# Edits to an antibody Fv at the Trp-centred face of RsfS

## The site and the starting design

The most distinctive residue of this site is a tryptophan, set on a strand and offering a broad aromatic surface to a binder. It belongs to ribosomal silencing factor RsfS from Verrucomicrobiota, a member of a family that slows translation by keeping the ribosomal subunits apart. All structures and outcomes below are computed, not measured, and experiments might disagree.

Target (RsfS): MEPEELAKSCAQFASDKKAEGIVVLDMREISTFTDFFVICSGTSEPHLKAIAGEIESRLRVDHGVRPAAVDGFPASQWIVLDYMQVIVHVFHQERRDFYSLEDLWSDAPRLPLAL

Starting Fv (VH and VL): VH: EVQLVESGGGLVQPGGSLRLSCAASGFTIDRQPLHWVRQAPGKGLEWVAGILSKLGQKYYADSVKGRFTISADTSKNTAYLQMNSLRAEDTAVYYCARGSALPPEFIAYWGQGTLVTVSS VL: DIQMTQSPSSLSASVGDRVTITCRASQDSYGNFAWYQQKPGKAPKLLISWVSKLESGVPSRFSGSGSGTDFTLTISSLQPEDFATYYCQQEDLYVFTFGQGTKVEIK

In silico complex, binder last:
Amino acid sequence: MEPEELAKSCAQFASDKKAEGIVVLDMREISTFTDFFVICSGTSEPHLKAIAGEIESRLRVDHGVRPAAVDGFPASQWIVLDYMQVIVHVFHQERRDFYSLEDLWSDAPRLPLAL
Amino acid sequence: EVQLVESGGGLVQPGGSLRLSCAASGFTIDRQPLHWVRQAPGKGLEWVAGILSKLGQKYYADSVKGRFTISADTSKNTAYLQMNSLRAEDTAVYYCARGSALPPEFIAYWGQGTLVTVSS
Amino acid sequence: DIQMTQSPSSLSASVGDRVTITCRASQDSYGNFAWYQQKPGKAPKLLISWVSKLESGVPSRFSGSGSGTDFTLTISSLQPEDFATYYCQQEDLYVFTFGQGTKVEIK
């Protein structure tokens, strides 16, 4: 699965579970460790789990794609799905605001999304 | 290859000042949190300070607030710890340490340490 | 304000023994919790991140577990190279707290 398609699919699946503030950062010109970040928020621990679970399940069922690692599960306010070329960040909003990944990587272009 | 090299340690009298340097290579320090962690002889690890240069954020342990200042010069890829009003209990090996590219911060990269001795 | 209390402060064990070190935090870490190994004269080495994720190159005899405020490092079959001091660590919003350390000695 191509990394851009994978990133957009993650964004769509997060949207299907009502994730908020979904952005995709194009990291290809500024990073050596990944091609895309997908960043989104949930409102509670069960909501974060639902978002992360939807992404993981849909990619497995629809495309046979599995993450290399899942971090922060199950009791975290920040879940990371590591698909190597795409890294998905599912945050509780307070953690998202404080860690400020979007500001840290503000020179990364954002992919347009049709959600 | 990621490397962190501390320098500037030495013997200093109580009330004196010393500036430690941490030269970084293999990455740029503007996006990576850098930390100072110290270890007094025969004692455990104590986090001292951290800096995230891109966002202008600096953090200090209560034990050093008002006396120590962390800073960075991104053009030289170097972080600094300015230590003022030094006390005997500041005697320690000071490690420069790099946090993760992906928070939360887990310190995977450590320098060799530089010894600071505060004694008359 | 977070405080980390490790137990025991030291222990002696034989090669092949199962070793358990515990760490209690004064506040929930929300998974921002790690274990470090330090050998004499060396800088610390990250062993385990995210409570239970083994770092690359760390032997499978090491494991981490726990949740909330209570965490455990286990060495399933102690080896001679595991003689070291072990530290737990919590991170909250870029502020770090280490436990006091546990020295593991081989009988």
């Amino acid at each position: 699965m191509e990394p851009e398609e994978l990133a957009k699919s993650c964004a769509q699946f997060a949207s299907d579970k009502k994730a908020e503030g979904i952005v995709v950062l194009d990291m290809r010109e500024i990073s050596t460790f990944t091609d895309f970040f997908v960043i989104c928020s949930g409102t509670s621990e069960p909501h974060l789990k639902a978002i992360a679970g939807e992404i993981e399940s849909r990619l497995r069922v629809d495309h046979g794609v599995r993450p290399a690692a899942v971090d922060g599960f199950p009791a975290s306010q920040w879940i990371v799905l590591d698909y190597m070329q795409v890294i998905v960040h599912v945050f509780h909003q307070e953690r998202r605001d404080f860690y400020s990944l979007e500001d840290l990587w503000s020179d990364a272009p954002r992919l347009p999304l049709a959600l | 290859e990621v490397q962190l090299v501390e320098s500037g340690g030495g013997l200093v009298q109580p009330g004196g000042s010393l500036r430690l340097s941490c030269a970084a290579s293999g990455f740029t320090i503007d996006r990576q949190p850098l930390h100072w962690v110290r270890q007094a002889p025969g004692k455990g690890l104590e986090w001292v300070a951290g800096i995230l240069s891109k966002l202008g954020q600096k953090y200090y342990a209560d034990s050093v607030k008002g006396r120590f200042t962390i800073s960075a010069d991104t053009s030289k890829n170097t972080a600094y710890l300015q230590m003022n009003s030094l006390r005997a209990e500041d005697t320690a090996v000071y490690y420069c340490a790099r946090g993760s590219a992906l928070p939360p911060e887990f310190i995977a990269y450590w320098g060799q340490g530089t010894l600071v001795t505060v004694s008359s | 304000d977070i405080q980390m209390t490790q137990s025991p402060s030291s222990l002696s064990a034989s090669v092949g023994d199962r070793v358990t070190i515990t760490c209690r935090a004064s506040q929930d870490s929300y998974g921002n919790f790690a274990w470090y190994q330090q050998k004499p004269g060396k800088a610390p080495k990250l062993l385990i991140s995210w409570v239970s994720k083994l770092e690359s190159g760390v032997p499978s005899r090491f494991s981490g577990s726990g949740s909330g405020t209570d965490f455990t490092l286990t060495i399933s079959s102690l080896q001679p190279e595991d003689f070291a001091t072990y530290y737990c660590q919590q991170e909250d919003l870029y502020v770090f707290t280490f436990g006091q350390g546990t020295k593991v000695e081989i009988k």

Numbering is sequential along each chain. The tryptophan is Trp78. Around it lie Asp71, Gly72 and the Ala75–Gln77 loop; beyond are a helix carrying Glu94, Arg95, Phe98 and Tyr99, and a segment running from Leu101 to Asp107.

In the starting model, VH covers the Leu104 side. Arg31 pairs with Asp107, Leu52, Lys54 and Leu55 lie against Leu104, and Pro103 and Pro104 meet Trp78. VL covers the rest: Trp50 and Lys53 sit at Asp71, Tyr30 at Gln77, and Glu91 to Tyr94 along the helix.

## Round 1: VL N32F and L93F

Two VL edits come together. Asn32, in CDR-L1, only grazes target Arg95 and Tyr99. Leu93, in CDR-L3, lies against Arg95 and Phe98, and its backbone hydrogen-bonds to Tyr99.

Versus the starting design, the N32F/L93F variant is probably the stronger binder, by a large margin, and it becomes the current lead. Phe32 now rests on Trp78 and Arg95, while Phe93 covers Glu94, Arg95 and Phe98. This happens despite the loss of the Leu93 backbone bond and of the salt bridge from VL Asp92 to Arg95. A likely reason is that aromatic rings suit a surface rich in aromatic residues; the two edits cannot be ranked against each other.

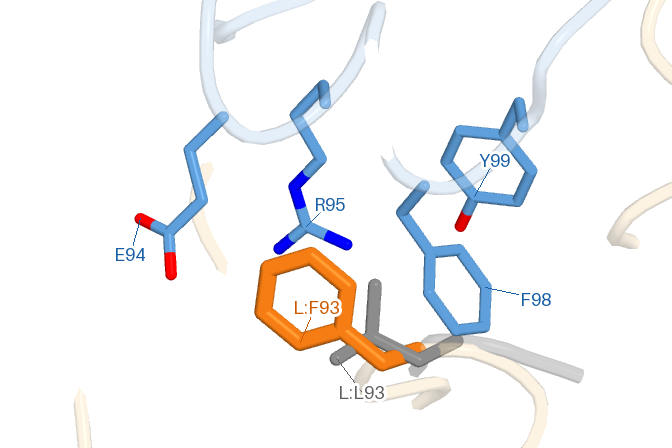
VL L93F, with the old side chain in gray, the new one in orange and target residues Glu94, Arg95, Phe98 and Tyr99 in blue. Dashes in these pictures mark polar contacts in a single prediction; a bond that most other predictions lack is treated as absent in the text.

## Round 2: VL F93P

This edit revisits VL position 93, where Phe93 lies against Glu94, Arg95 and Phe98 of the helix.

Under F93P, predicted affinity for the target goes down, and the current lead stays. Pro93 reaches Phe98 and Tyr99 but no longer Glu94 or Arg95. VL Tyr94 gains a hydrogen bond to the backbone of Tyr99, yet both it and VH Tyr59 lose their contact with Phe98. Proline is smaller and has no aromatic ring, which probably leaves the helix less well covered.

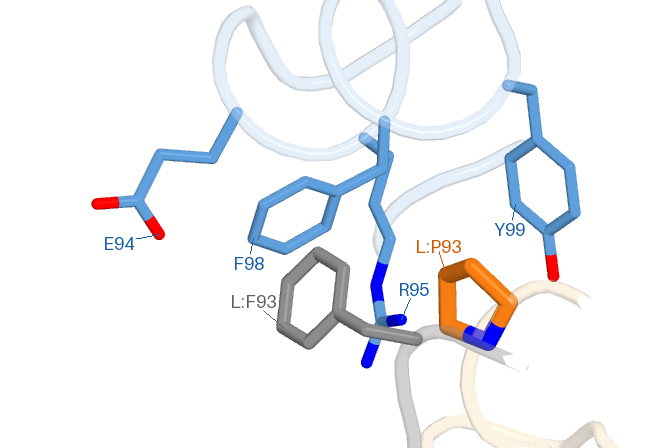
VL F93P beside target residues Glu94, Arg95, Phe98 and Tyr99.

## Round 3: VL F32I and Y94F

Phe32, in CDR-L1, rests on Trp78 and Arg95. Tyr94, in CDR-L3, lies against Phe98 and Tyr99. The first edit gives up an aromatic ring; the second removes only a hydroxyl.

For F32I/Y94F, predicted binding to the target is lower, and the current lead stays. Ile32 loses Trp78 and only brushes Arg95, whereas Phe94 keeps both of its neighbours. VL Lys53 also drops its packing against Asp71. The lost aromatic contact with Trp78 may account for much of this, but the pair was not separated.

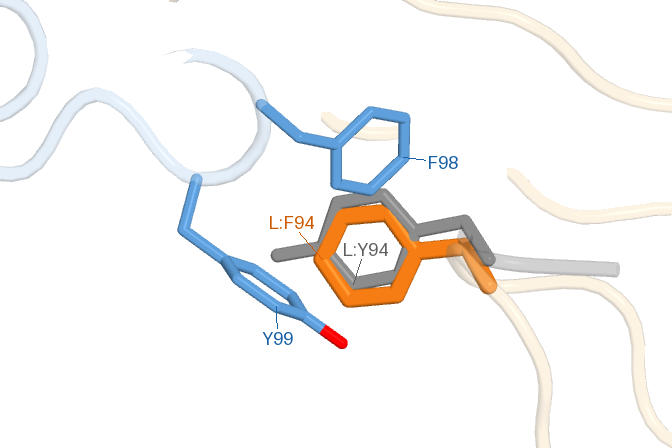
VL Y94F beside target residues Phe98 and Tyr99.

## Round 4: VH R31P and VL Y30W

Arg31, in CDR-H1, does several jobs: its side chain hydrogen-bonds to the backbone of Leu104, lies against Leu104 and Trp105, and forms a salt bridge with Asp107. VL Tyr30, in CDR-L1, rests on Gln77.

Binding with R31P/Y30W is predicted to worsen greatly, so the current lead stays. Pro31 still touches Leu104 and Trp105, but the hydrogen bond and salt bridge are gone. Trp30 stays on Gln77. New contacts elsewhere, including a hydrogen bond from VH Lys54 to Ser106, do not make up the difference. Losing the positive charge facing Asp107 is a plausible cause, though Y30W may contribute.

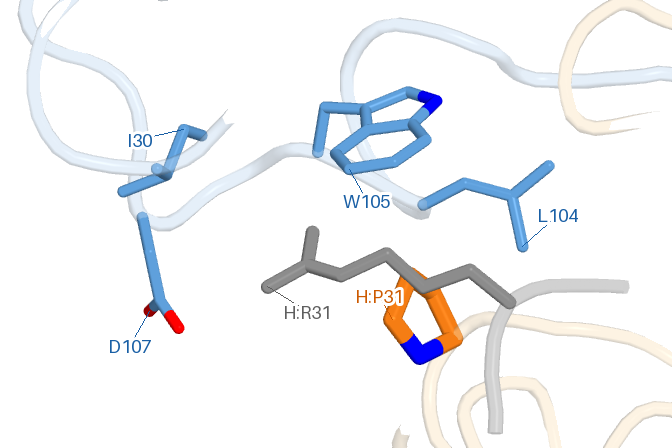
VH R31P beside target residues Ile30, Leu104, Trp105 and Asp107.

## Round 5: VH L55Y and VL D92G

Leu55, in CDR-H2, lies against Asp103 and Leu104. VL Asp92, in CDR-L3, is only loosely in touch with Arg95.

Versus the current lead, the L55Y/D92G variant is probably the weaker binder by a wide margin, and it is not carried forward. The model does not place either new residue reliably, so the contacts cannot explain the drop. Nor can it be assigned to one edit.

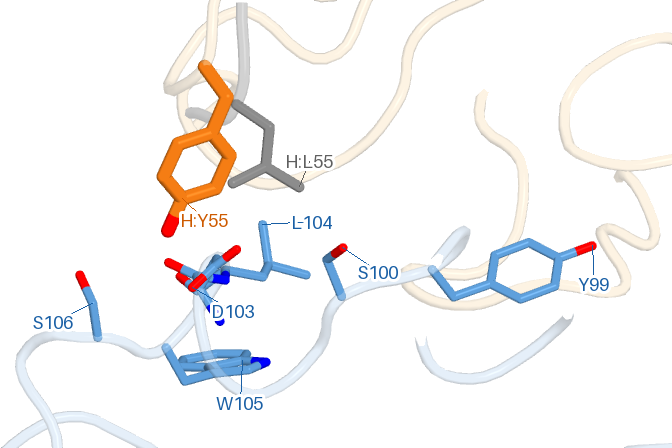
VH L55Y, laid onto the earlier design's pose, near target residues Tyr99, Ser100, Asp103, Leu104, Trp105 and Ser106.

## Round 6: VL S29T and Y30H

Both edits fall in CDR-L1. Ser29 makes no lasting contact with the target, and Tyr30 rests on Gln77.

Under S29T/Y30H, predicted affinity for the target goes up, and this variant becomes the current lead. His30 hydrogen-bonds to Glu45 and Gln77, and its backbone pairs with that of Gln77. Thr29 merely skims Arg95. Nearby, VL Phe32 adds Gln77, Trp50 adds Trp78, and Asp92 regains its salt bridge with Arg95. Histidine is polar and can carry positive charge, which probably suits acidic Glu45; any share owed to Thr29 is unknown.

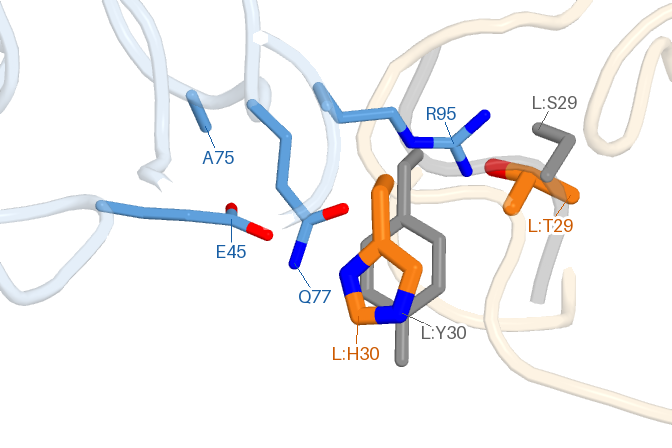
VL Y30H and S29T beside target residues Glu45, Ala75, Gln77 and Arg95.

## Round 7: VH P104S

Pro104, in CDR-H3, lies against Trp78. The edit replaces it with a small polar residue.

For P104S, predicted binding to the target is higher, and the variant becomes the current lead. Ser104 itself makes no lasting contact; the one recorded gain is VL Phe32 reaching Tyr99. The contacts explain little of this improvement, but they suggest that proline's touch on Trp78 was dispensable.

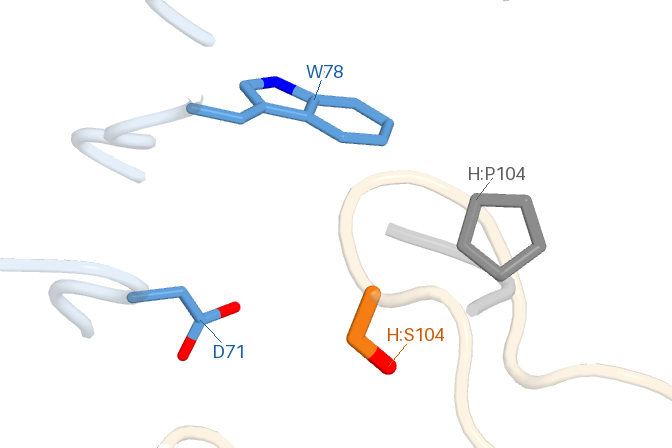
VH P104S near target residues Asp71 and Trp78.

## Round 8: VH L52W and VL Y94K

Leu52, in CDR-H2, rests on Leu104. VL Tyr94 lies against Phe98 and Tyr99.

Binding with L52W/Y94K is predicted to worsen greatly, and the current lead stays. Trp52 loses Leu104 altogether, while Lys94 still lies against Phe98 and Tyr99. Trp52 may simply be too large for leucine's place, though exchanging an aromatic ring for a charged chain at position 94 could matter as much.

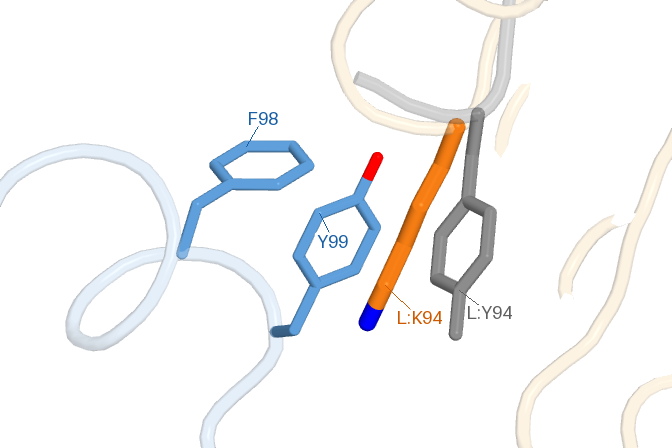
VL Y94K beside target residues Phe98 and Tyr99.

## Round 9: VH A101V

Ala101, in CDR-H3, makes no lasting contact with the target. Valine is slightly larger and equally nonpolar.

Versus the current lead, the A101V variant is probably an equally good binder, and the lead is left unchanged. Val101 makes no lasting contact either, which fits a position with little direct part in binding.

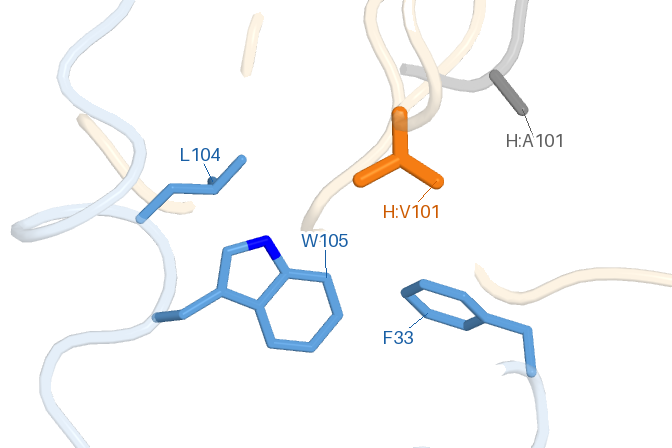
VH A101V near target residues Phe33, Leu104 and Trp105.

## Round 10: VL F93M and Y94L

Two neighbouring CDR-L3 aromatics change at once. Phe93 covers Glu94, Arg95 and Phe98; Tyr94 covers Phe98 and Tyr99.

Under F93M/Y94L, predicted affinity for the target goes down sharply, and the current lead stays. Met93 keeps Arg95 and Phe98 but loses Glu94. Leu94 keeps both neighbours, and VL Phe32 lets go of Tyr99. Most contacts survive, so the likelier loss is in their aromatic character, shared between the two edits in unknown proportion.

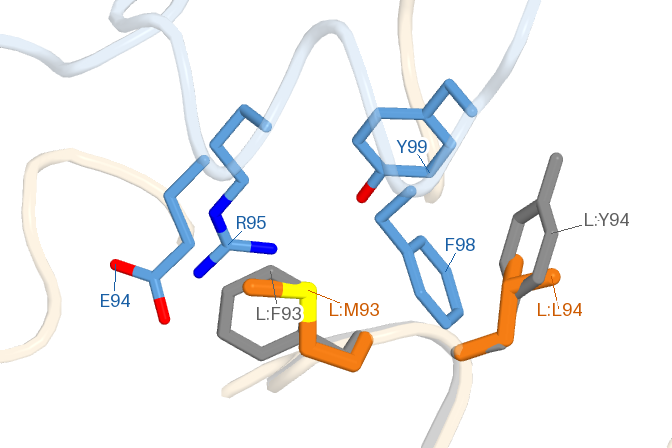
VL F93M and Y94L beside target residues Glu94, Arg95, Phe98 and Tyr99.

## Round 11: VH R31K

Arg31 again holds the Leu104 backbone, Leu104, Trp105 and Asp107. Lysine keeps the positive charge but has a different polar end group.

For R31K, predicted binding to the target is lower, and the current lead stays. Lys31 retains the salt bridge with Asp107 and the packing on Leu104 and Trp105, but not the hydrogen bond to the Leu104 backbone. That missing bond is the likely reason.

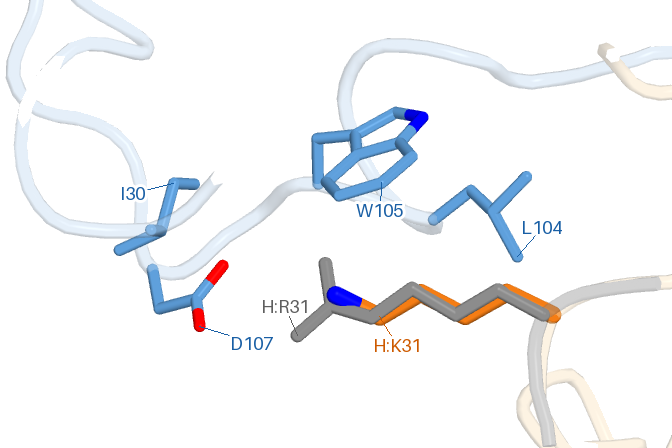
VH R31K beside target residues Ile30, Leu104, Trp105 and Asp107.

## Round 12: VL W50Q

Trp50, in CDR-L2, spreads over Asp71, Gly72, Ser76 and Trp78.

Binding with W50Q is predicted to worsen greatly, and the current lead stays. Gln50 touches Gly72 and hydrogen-bonds to Ser76, but loses Asp71 and Trp78. The His30 backbone gains a bond to Ser76, while Asp92 loses its salt bridge with Arg95. One new polar contact probably cannot replace a large aromatic surface here.

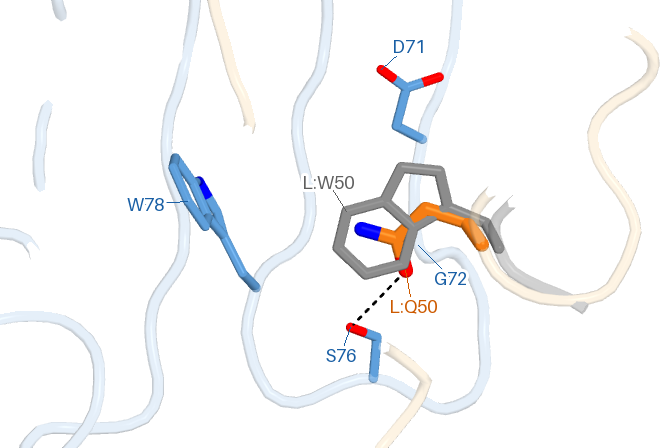
VL W50Q beside target residues Asp71, Gly72, Ser76 and Trp78.

## Round 13: VH L102S and E105P

Both edits lie in CDR-H3. Leu102 has no lasting target contact in the current lead, and Glu105 lies against Trp78.

Versus the current lead, the L102S/E105P variant is probably the stronger binder, and it takes over as the lead. Ser102 only grazes Leu101 and Leu104. Pro105 stays on Trp78, and Pro103 gains Tyr99. An uncharged proline may suit the tryptophan better than glutamate does, but the edits were not tested apart.

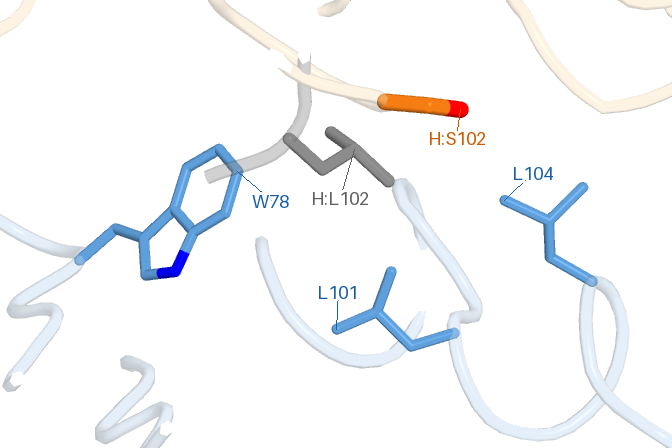
VH L102S near target residues Trp78, Leu101 and Leu104.

## Round 14: VH L55Y and VL G31M

Leu55 lies against Asp103 and Leu104. VL Gly31, in CDR-L1, lightly touches Ala75 and Ser76.

Under L55Y/G31M, predicted affinity for the target goes down sharply, and the current lead stays. Tyr55 keeps Asp103 and Leu104 and adds hydrogen bonds to the backbones of Ser100 and Leu104. Met31 spreads over Gly72, Phe73, Ala75 and Ser76. Yet VH Leu52 loses Leu104, and His30 loses its backbone pairing with Gln77. The added bulk may disturb these neighbours, but the contacts do not settle the matter.

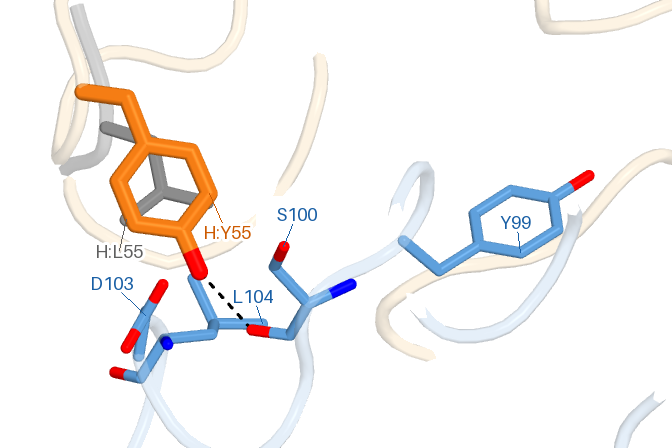
VH L55Y beside target residues Tyr99, Ser100, Asp103 and Leu104.

## The final design

The best design overall is the lead from round 13, predicted to bind far more strongly than the start. It carries VL S29T, Y30H, N32F and L93F, and VH L102S, P104S and E105P.

Final Fv (VH and VL): VH: EVQLVESGGGLVQPGGSLRLSCAASGFTIDRQPLHWVRQAPGKGLEWVAGILSKLGQKYYADSVKGRFTISADTSKNTAYLQMNSLRAEDTAVYYCARGSASPSPFIAYWGQGTLVTVSS VL: DIQMTQSPSSLSASVGDRVTITCRASQDTHGFFAWYQQKPGKAPKLLISWVSKLESGVPSRFSGSGSGTDFTLTISSLQPEDFATYYCQQEDFYVFTFGQGTKVEIK

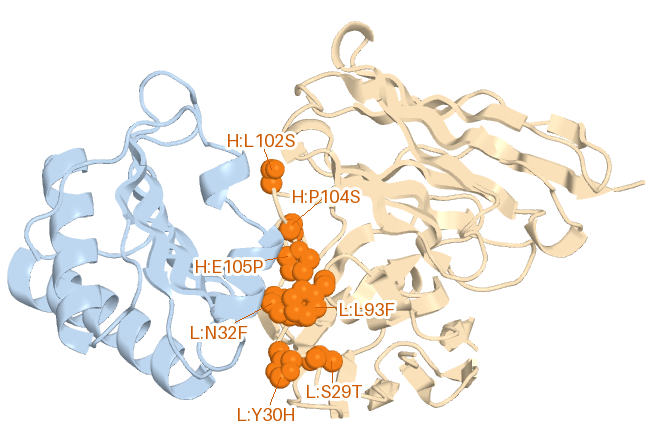
The whole final complex, with the target in pale blue, the binder in pale orange and the side chains that differ from the start as orange spheres.

## What this target wants from a binder

The predictions favor broad aromatic cover on the VL side. Trp50 has the clearest case, since glutamine alone costs a great deal. Phe93 is also well supported: proline alone is worse, and methionine fails alongside a second edit. Phe32 and Tyr94 appear to want aromatic rings too, but were changed only in pairs. At position 30, histidine looks well matched to Glu45 and Gln77, with the same caution.

On the VH side, arginine is favored at position 31, where it both pairs with Asp107 and holds the Leu104 backbone; lysine manages only the first. Leucine is the safer choice at positions 52 and 55, and tyrosine at 55 appears in two much weaker variants, each time with a partner edit. CDR-H3 is more forgiving: serine is favored at 104, valine at 101 changes little, and serine at 102 with proline at 105 does well as a pair.

The predictions advise against trading aromatic surface for small or polar groups near Trp78 and the helix, removing the positive charge facing Asp107, and judging an edit by its contact list alone. One untested concern remains: VL Asp28 sits close to Glu45, and like charges repel.